# Substitutions in a minibinder against an Arthrobacter cell wall protein

The target is a cell wall protein from Arthrobacter.

Target sequence: MPSSSVSASSLDSEISPHAKGTTLKFECNNPIGAGLTAADLGAGTEKPGVPEVLYINTTSTGTGPNQWGDGVTSDGLQFQKMGLVMKAGTAFTLSVPTEKRGRTKIGWSNSGYTLADELVIPGCTSAQANANWIVYPGGFWLKEPGGVPLEATTDQTTQTIYSPIGKTCS

Starting binder: MNKFKEFIKKHRDILKSGYTKKEIKKKFKEKLKENLSDPDEQWFYLLQLDFLLDFGNIKLFQKLIQ

Predicted starting complex, target first:
């Protein structure tokens, strides 16, 4: 078909995540970089998140929702690269809402691509005394684009974060 | 020992050469194909590099691995 917009690229390959499970313990030991100060975080606080706990931050510098359609796949789900930015020393759990677990998984950790319904974050430490924010690689595993819900639970509250992937959350 | 940090240290001249982010990714992708046979592992390293370039302070990171 001469008009196909979907190509057989290296990014549509099936991969085998390093770990899969309903609930995975988060591994803290390989963050990206040495941590972020508040100044380094900058506009990251405008991304979906829970103030003083975490932000779901795109690696894209564009002005719209993240592009959809060129991630690797596993278990019929496509990977959408997304940074997990967390406050050092703060424990929380990230959970895919139960009704979405057939269509959404998450995978952040020091080992890279994992595939889970929940991640239990133990209050990871920062390597720098003045760098209170830590970034981990990973992302969502998704069946389709949209506003992707993720529940963040601390010892005090549960809040739902909505991340726009491929289109706005509507 | 973090294997990604060791790989970056081994090829740190690419980060120091004044290349754009796009050129850095391309050159590291070439080095990964030369050094790793597992495409899943190659992809994981590129994912980490992409995050480093977008969120990390490249100059500060270079100092830390020296």
């Amino acid at each position: 078909m001469p008009s196909s917009s979907v190509s057989a690229s290296s990014l549509d390959s099936e991969i085998s995540p390093h770990a899969k499970g309903t609930t995975l313990k988060f591994e803290c030991n390989n963050p990206i970089g040495a941590g972020l100060t508040a100044a380094d975080l900058g506009a990251g606080t405008e991304k979906p998140g829970v103030p003083e706990v975490l932000y779901i931050n795109t690696t894209s510098t564009g002005t719209g929702p993240n592009q959809w359609g060129d991630g690797v796949t596993s278990d019929g789900l496509q990977f959408q690269k997304m940074g997990l930015v967390m406050k050092a020393g703060t424990a929380f759990t990230l959970s895919v809402p139960t009704e979405k677990r057939g269509r959404t998984k998450i995978g952040w950790s020091n080992s890279g691509y994992t595939l889970a319904d929940e991640l239990v974050i133990p209050g990871c430490t920062s390597a720098q005394a003045n760098a209170n924010w830590i970034v981990y690689p990973g992302g969502f595993w998704l069946k389709e684009p949209g506003g992707v819900p993720l529940e963040a639970t601390t010892d005090q509250t549960t809040q739902t974060i909505y991340s726009p992937i491929g289109k706005t959350c509507s | 020992m973090n294997k990604f940090k060791e790989f970056i240290k081994k090829h740190r001249d690419i980060l120091k050469s004044g290349y754009t982010k796009k050129e850095i990714k391309k050159k590291f992708k070439e080095k990964l194909k030369e050094n790793l046979s597992d495409p899943d592992e190659q992809w994981f390293y590129l994912l980490q590099l992409d995050f480093l370039l977008d969120f990390g302070n490249i100059k500060l990171f270079q100092k830390l691995i020296q």

All structures here are computed rather than measured, so read every effect on binding as a prediction.

## Round 1: leucine 46 to lysine

Binder Leu46, in helix 3, makes no lasting contact with the target. Lysine here is predicted to weaken binding, and the starting binder remains the working design. The variant cannot be docked reliably. Contacts offer no explanation, though leucine may support the binder's own fold.

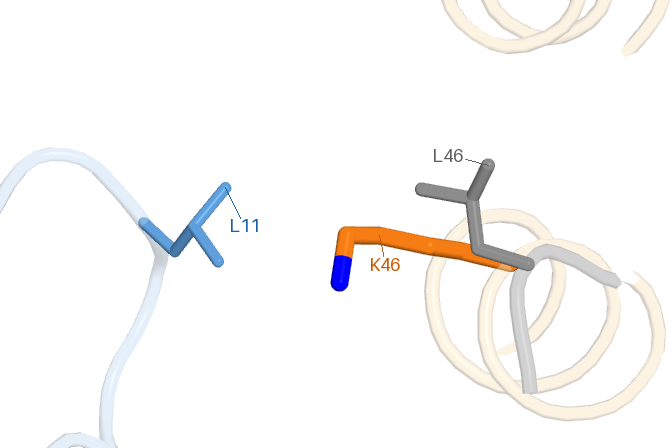
Leucine 46 to lysine with target Leu11, showing the old side chain in gray, the new in orange and the target in blue. Here and below, any dashes link polar atoms that lie close in one sampled model; the description keeps to bonds found in a majority of the models.

## Round 2: leucine 52 to alanine and aspartate 54 to glutamate

In binder helix 3, Leu52 grazes target Ile32, while Asp54 has no regular partner. The pair is disfavored by the calculation and dropped. No dependable pose emerges. Alanine may leave a packing gap, but the two effects cannot be separated.

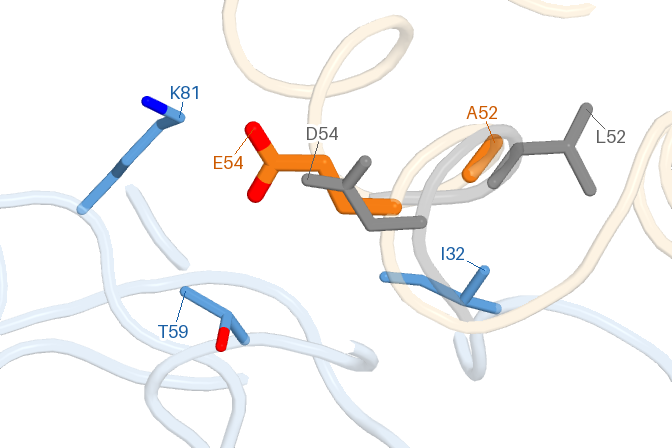
Leucine 52 to alanine and aspartate 54 to glutamate, with target Ile32, Thr59 and Lys81.

## Round 3: phenylalanine 51 to serine

From helix 3, binder Phe51 rests against target Ile32, Lys81, Met82, Gly83, Pro137 and Gly138. Predicted binding is reduced, so phenylalanine stays. The variant's placement is uncertain; serine is probably too small and polar to cover this largely nonpolar patch.

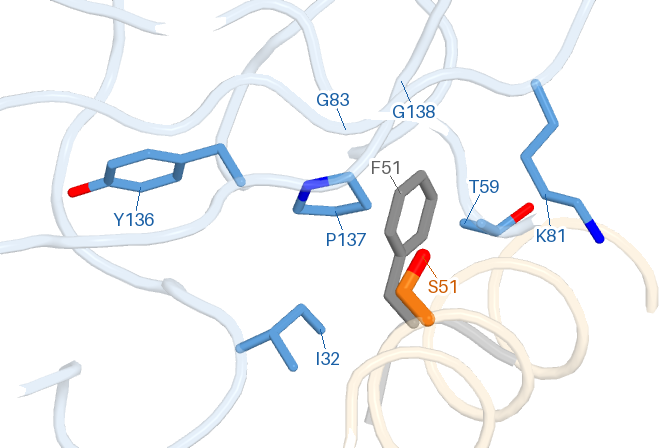
Phenylalanine 51 to serine, laid onto the earlier pose, with target Ile32, Lys81 and Pro137.

## Round 4: phenylalanine 51 to leucine

This substitution replaces the same ring, lying between target Ile32, Lys81 and Pro137. It is predicted to be beneficial and enters the working design.

Leu51 keeps target Lys81, Met82 and Pro137, adds Thr59, and gives up Ile32, Gly83 and Gly138. The pose shifts: binder Phe4 reaches target Ile32, binder Phe44 reaches target Pro137, and binder Asn57 hydrogen-bonds to the backbone of target Asp40. A smaller side chain that is still hydrophobic may let the helix settle more comfortably.

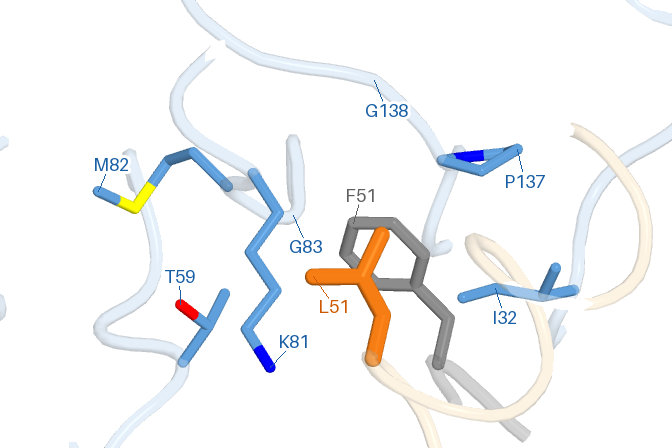
Phenylalanine 51 to leucine, with target Thr59, Lys81, Met82 and Pro137.

## Round 5: leucine 46 to lysine

In the shifted pose, binder Leu46 still has no stable target partner. The substitution is predicted to be deleterious and is set aside. Docking is again unreliable, perhaps because the charge disturbs packing within the binder.

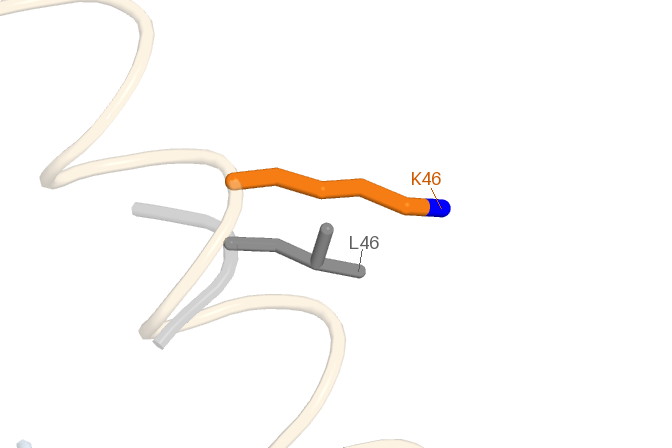
Leucine 46 to lysine, with no target residue near enough to draw.

## Round 6: leucine 47 to glutamate

Binder Leu47, in helix 3, lies against Phe79 and Lys81 on a target strand. Predicted binding is sharply reduced, and leucine is retained. The model finds no convincing complex. Although glutamate could in principle pair with lysine, burying its charge beside an aromatic ring probably costs more.

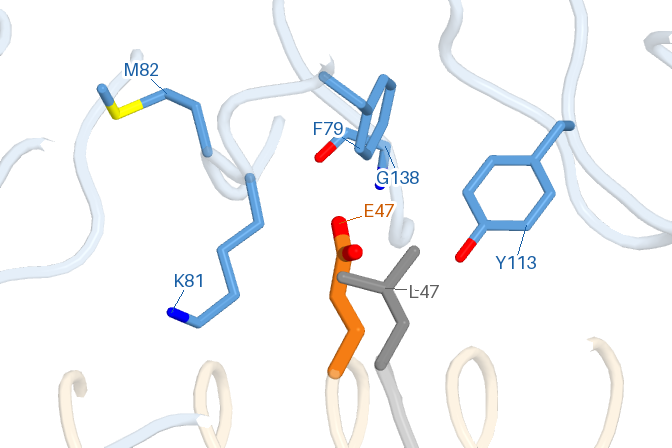
Leucine 47 to glutamate, with target Phe79, Lys81 and Tyr113.

## Round 7: leucine 60 to lysine

Binder Leu60, in helix 4, touches target Leu36. Lysine is strongly disfavored by the calculation and is not kept. The binding arrangement becomes uncertain, possibly because a long, charged side chain covers Leu36 poorly.

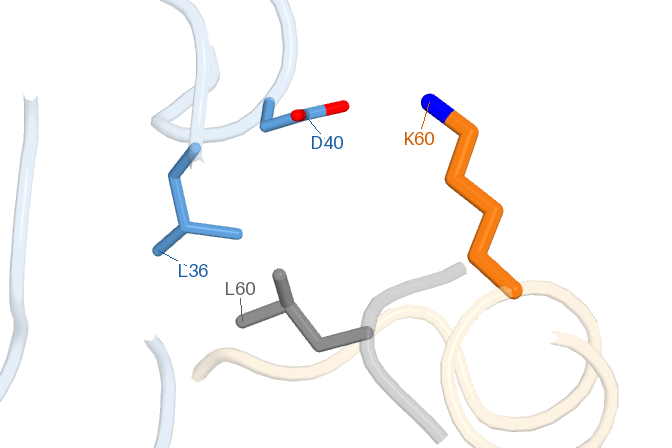
Leucine 60 to lysine, laid onto the earlier pose, with target Leu36 and Asp40.

## Round 8: leucine 51 to tryptophan

Binder Leu51 sits among target Thr59, Lys81, Met82 and Pro137. Tryptophan is predicted to weaken binding greatly, so leucine stays. No trustworthy pose results. Taken with serine and phenylalanine, this suggests a site that needs nonpolar bulk but has limited room.

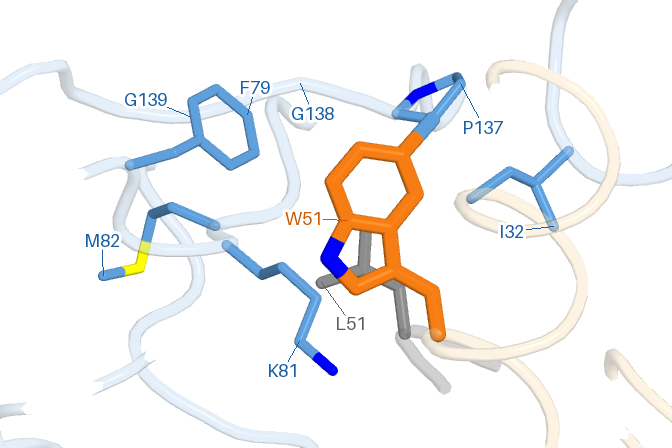
Leucine 51 to tryptophan, with target Lys81, Met82 and Pro137.

## Round 9: leucine 52 to tyrosine

Binder Leu52 only brushes target Ile32. The substitution is predicted to be highly deleterious and is discarded. The variant has no well-defined placement. Losing so light a contact hardly explains this; the larger ring may crowd the target loop or the binder's core.

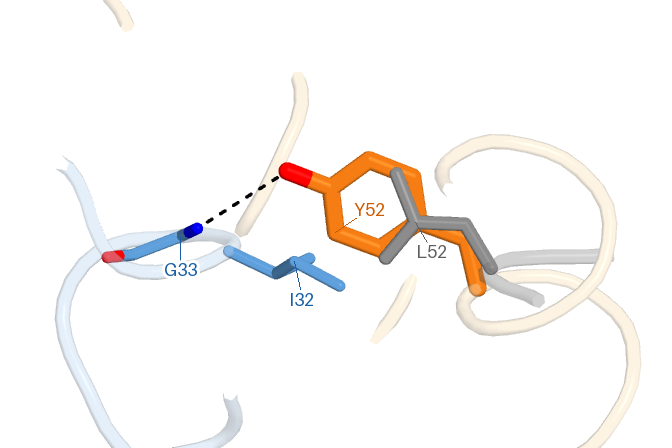
Leucine 52 to tyrosine, with target Ile32 and Gly33.

## Round 10: leucine 47 to isoleucine and aspartate 54 to glutamate

Binder Leu47 contacts target Phe79 and Lys81. Binder Asp54 now touches target Thr59 and forms a salt bridge with Lys81. Predicted binding is reduced, and neither substitution is kept.

The complex cannot be modeled with confidence. Isoleucine branches closer to the backbone and glutamate reaches farther, so either could upset the fit around Lys81.

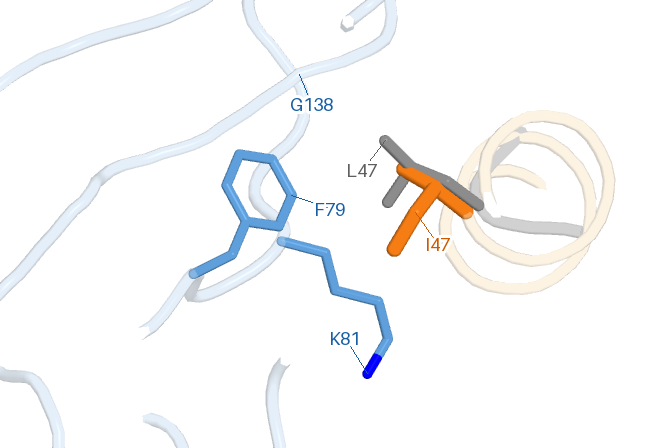
Leucine 47 to isoleucine, with target Phe79, Lys81 and Gly138.

## Round 11: asparagine 57 to leucine

Binder Asn57, in helix 4, hydrogen-bonds to the backbone of target Asp40. Leucine is predicted to strengthen binding and joins the working design.

Leu57 packs against target Leu36, while binder Leu60 trades that residue for target Asp40. Binder Phe55 gains target Gly83, and binder Phe4 loses target Ile32. Covering a hydrophobic side chain is plausibly worth more than a hydrogen bond that water could also supply.

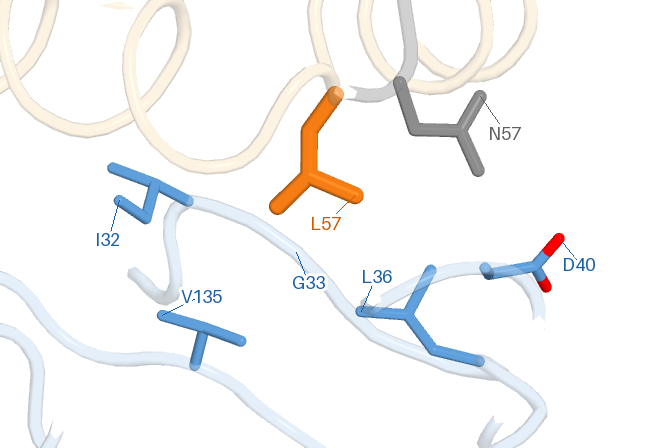
Asparagine 57 to leucine, with the old binder laid onto the new pose, near target Leu36, Asp40 and Val135.

## Round 12: lysine 3 to proline

Binder Lys3, at the start of helix 1, has no persistent target contact. The substitution is predicted to be neutral and is not adopted. Proline also stays clear of the target, and is often tolerated in a helix's first turn.

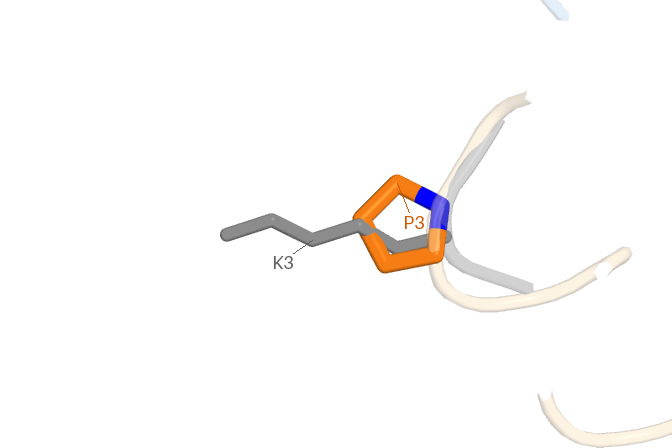
Lysine 3 to proline, with no target residue close enough to show.

## Round 13: lysine 5 to glutamate

Binder Lys5, in helix 1, lightly touches target Pro31. Predicted binding is essentially unchanged, and lysine remains. Glutamate finds no lasting partner, suggesting that the sign of the charge matters little here.

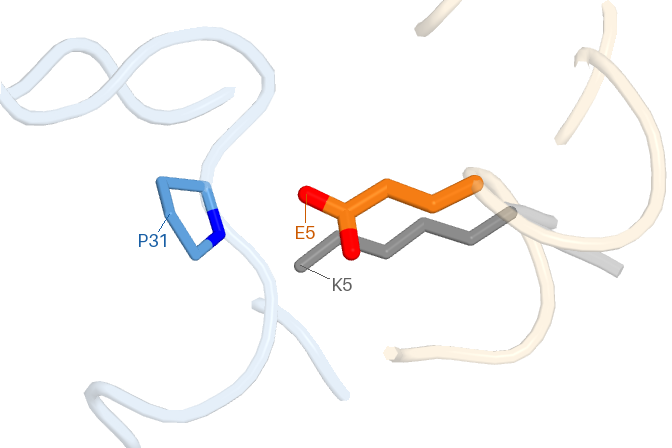
Lysine 5 to glutamate, with target Pro31.

## Round 14: lysine 5 to tyrosine

The starting point is again binder Lys5 and its glancing contact with target Pro31. Tyrosine is favored by the calculation and carried forward.

Tyr5 lies against target Asn30 and hydrogen-bonds to the backbone of Pro31, while binder Leu64 gains target Gly33 and Ala34. A rigid ring tipped with a hydroxyl seems to grip this loop in a way neither charged residue does.

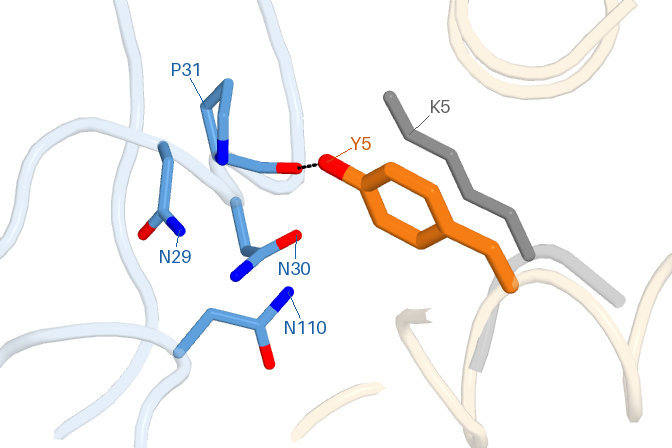
Lysine 5 to tyrosine, with target Asn29, Asn30 and Pro31.

## Round 15: phenylalanine 61 to leucine

Binder Phe61, in helix 4, leans on target Ile32. The substitution is predicted to weaken binding, so the ring stays.

Leu61 makes no consistent target contact. Binder Leu52, Leu57 and Leu64 also lose target Ile32, Val135 and Gly33, respectively. Binder Tyr5 gains a hydrogen bond to the target Ile32 backbone and binder Phe55 reaches target Leu41, apparently without compensating. Leucine may be too short to hold this cluster together.

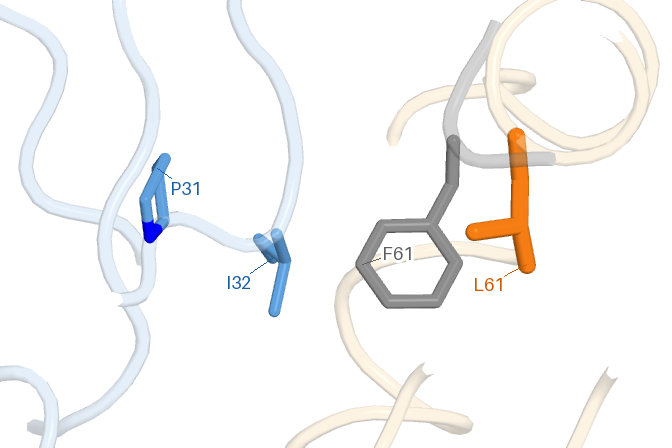
Phenylalanine 61 to leucine, with target Pro31 and Ile32.

## Round 16: asparagine 2 to phenylalanine

Binder Asn2, in the N-terminal loop, both touches and hydrogen-bonds to target Asn30. Phenylalanine is predicted to be strongly deleterious and is rejected. It makes no stable contact, and binder Phe61 loses target Ile32. The amide probably anchors this end of the binder through a bond the ring cannot form.

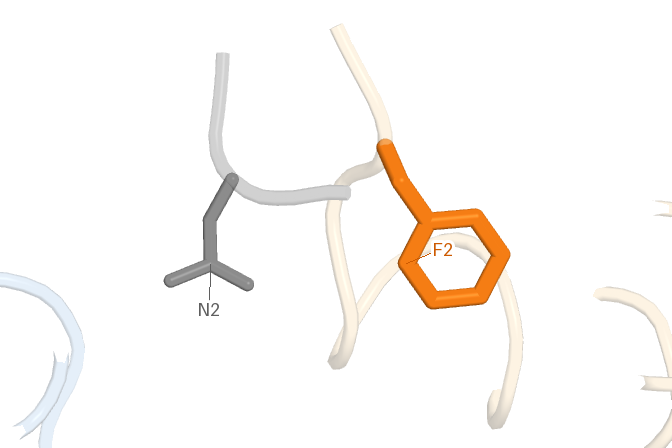
Asparagine 2 to phenylalanine, with the old binder laid onto the new pose and no target residue near enough to draw.

## Round 17: methionine 1 to serine and leucine 60 to histidine

Binder Met1 has no regular target partner, while binder Leu60 contacts target Leu36 and Asp40. Predicted binding is improved, and both substitutions enter the working design.

Ser1 remains free, and His60 keeps the same neighbors. Unlike lysine, histidine offers a compact, flat face to Leu36, and its polarity may suit target Asp40. Still, the contacts do not explain the gain, and neither substitution can be credited alone.

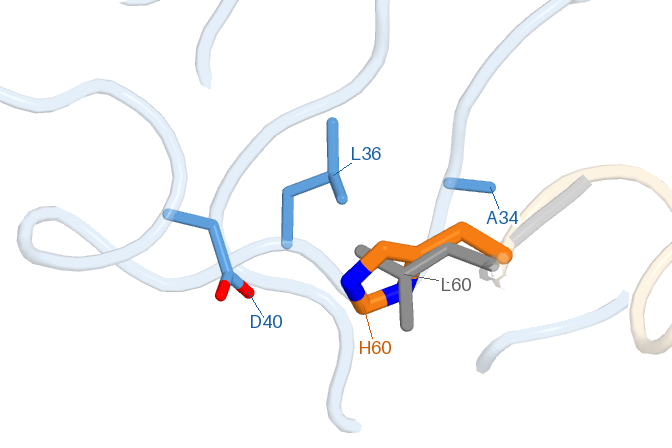
Leucine 60 to histidine, with target Ala34, Leu36 and Asp40.

## Round 18: leucine 47 to glutamine and phenylalanine 55 to histidine

In helix 3, binder Leu47 contacts target Phe79 and Lys81, and binder Phe55 covers target Asn57, Thr58, Gly83, Val85 and Val135. The pair is disfavored by the calculation and dropped.

Gln47 touches target Tyr113 instead. His55 gains a hydrogen bond to the target Asn57 backbone but loses Gly83 and Val85. Binder Phe44 exchanges target Gly112 for Ile15, and binder Leu57 reaches target Ile32. Lost hydrophobic packing is the likely cost, though either substitution could be responsible.

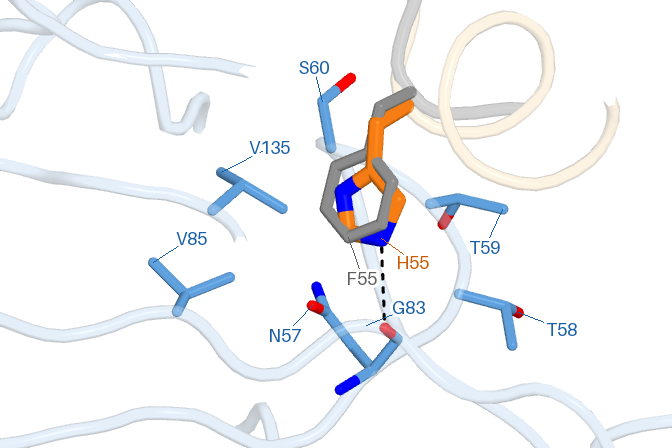
Phenylalanine 55 to histidine, with target Asn57, Thr58, Val85 and Val135.

## What the target wants from a binder

The best design comes from round 17 and carries Ser1, Tyr5, Leu51, Leu57 and His60. Its interface is modeled with confidence, and its predicted binding is greatly improved over the start.

Final binder: SNKFYEFIKKHRDILKSGYTKKEIKKKFKEKLKENLSDPDEQWFYLLQLDLLLDFGLIKHFQKLIQ

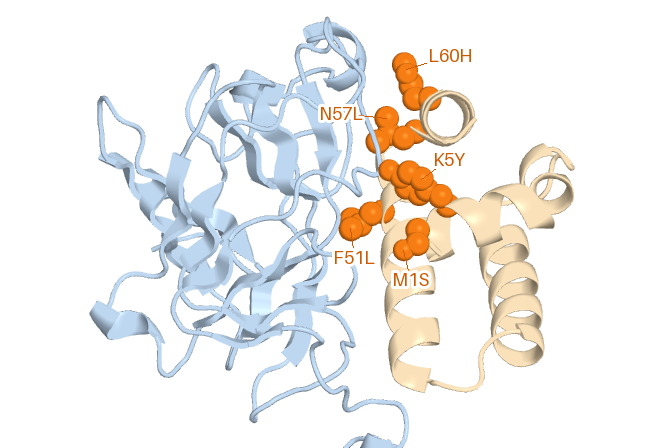
The final complex, with the target in pale blue, the binder in pale orange and the substituted side chains as orange spheres.

The predictions favor a hydrophobic face on binder helix 3: Leu47 against target Phe79, medium-sized Leu51 against target Met82 and Pro137, and Phe55 over target Val85 and Val135. Beside it, binder Asp50 and Asp54 form salt bridges with target Lys81. Binder Asp40, Trp43 and Phe44 meet target Tyr113 and its surroundings, and binder Gln48 touches target Pro137, though these positions and Asp50 are untested.

Along the target loop from Asn30 to Leu36, the predictions favor hydrogen-bonding side chains at binder positions 2 and 5, namely asparagine and tyrosine. They also favor binder Leu52 and Phe61 against target Ile32, and binder Leu57 against target Leu36. Histidine fits at binder position 60, though it is tested only alongside Ser1.

In the binder, the calculations argue against lysine at 46 or 60, glutamate at 47, serine or tryptophan at 51, tyrosine at 52, leucine at 61 and phenylalanine at 2.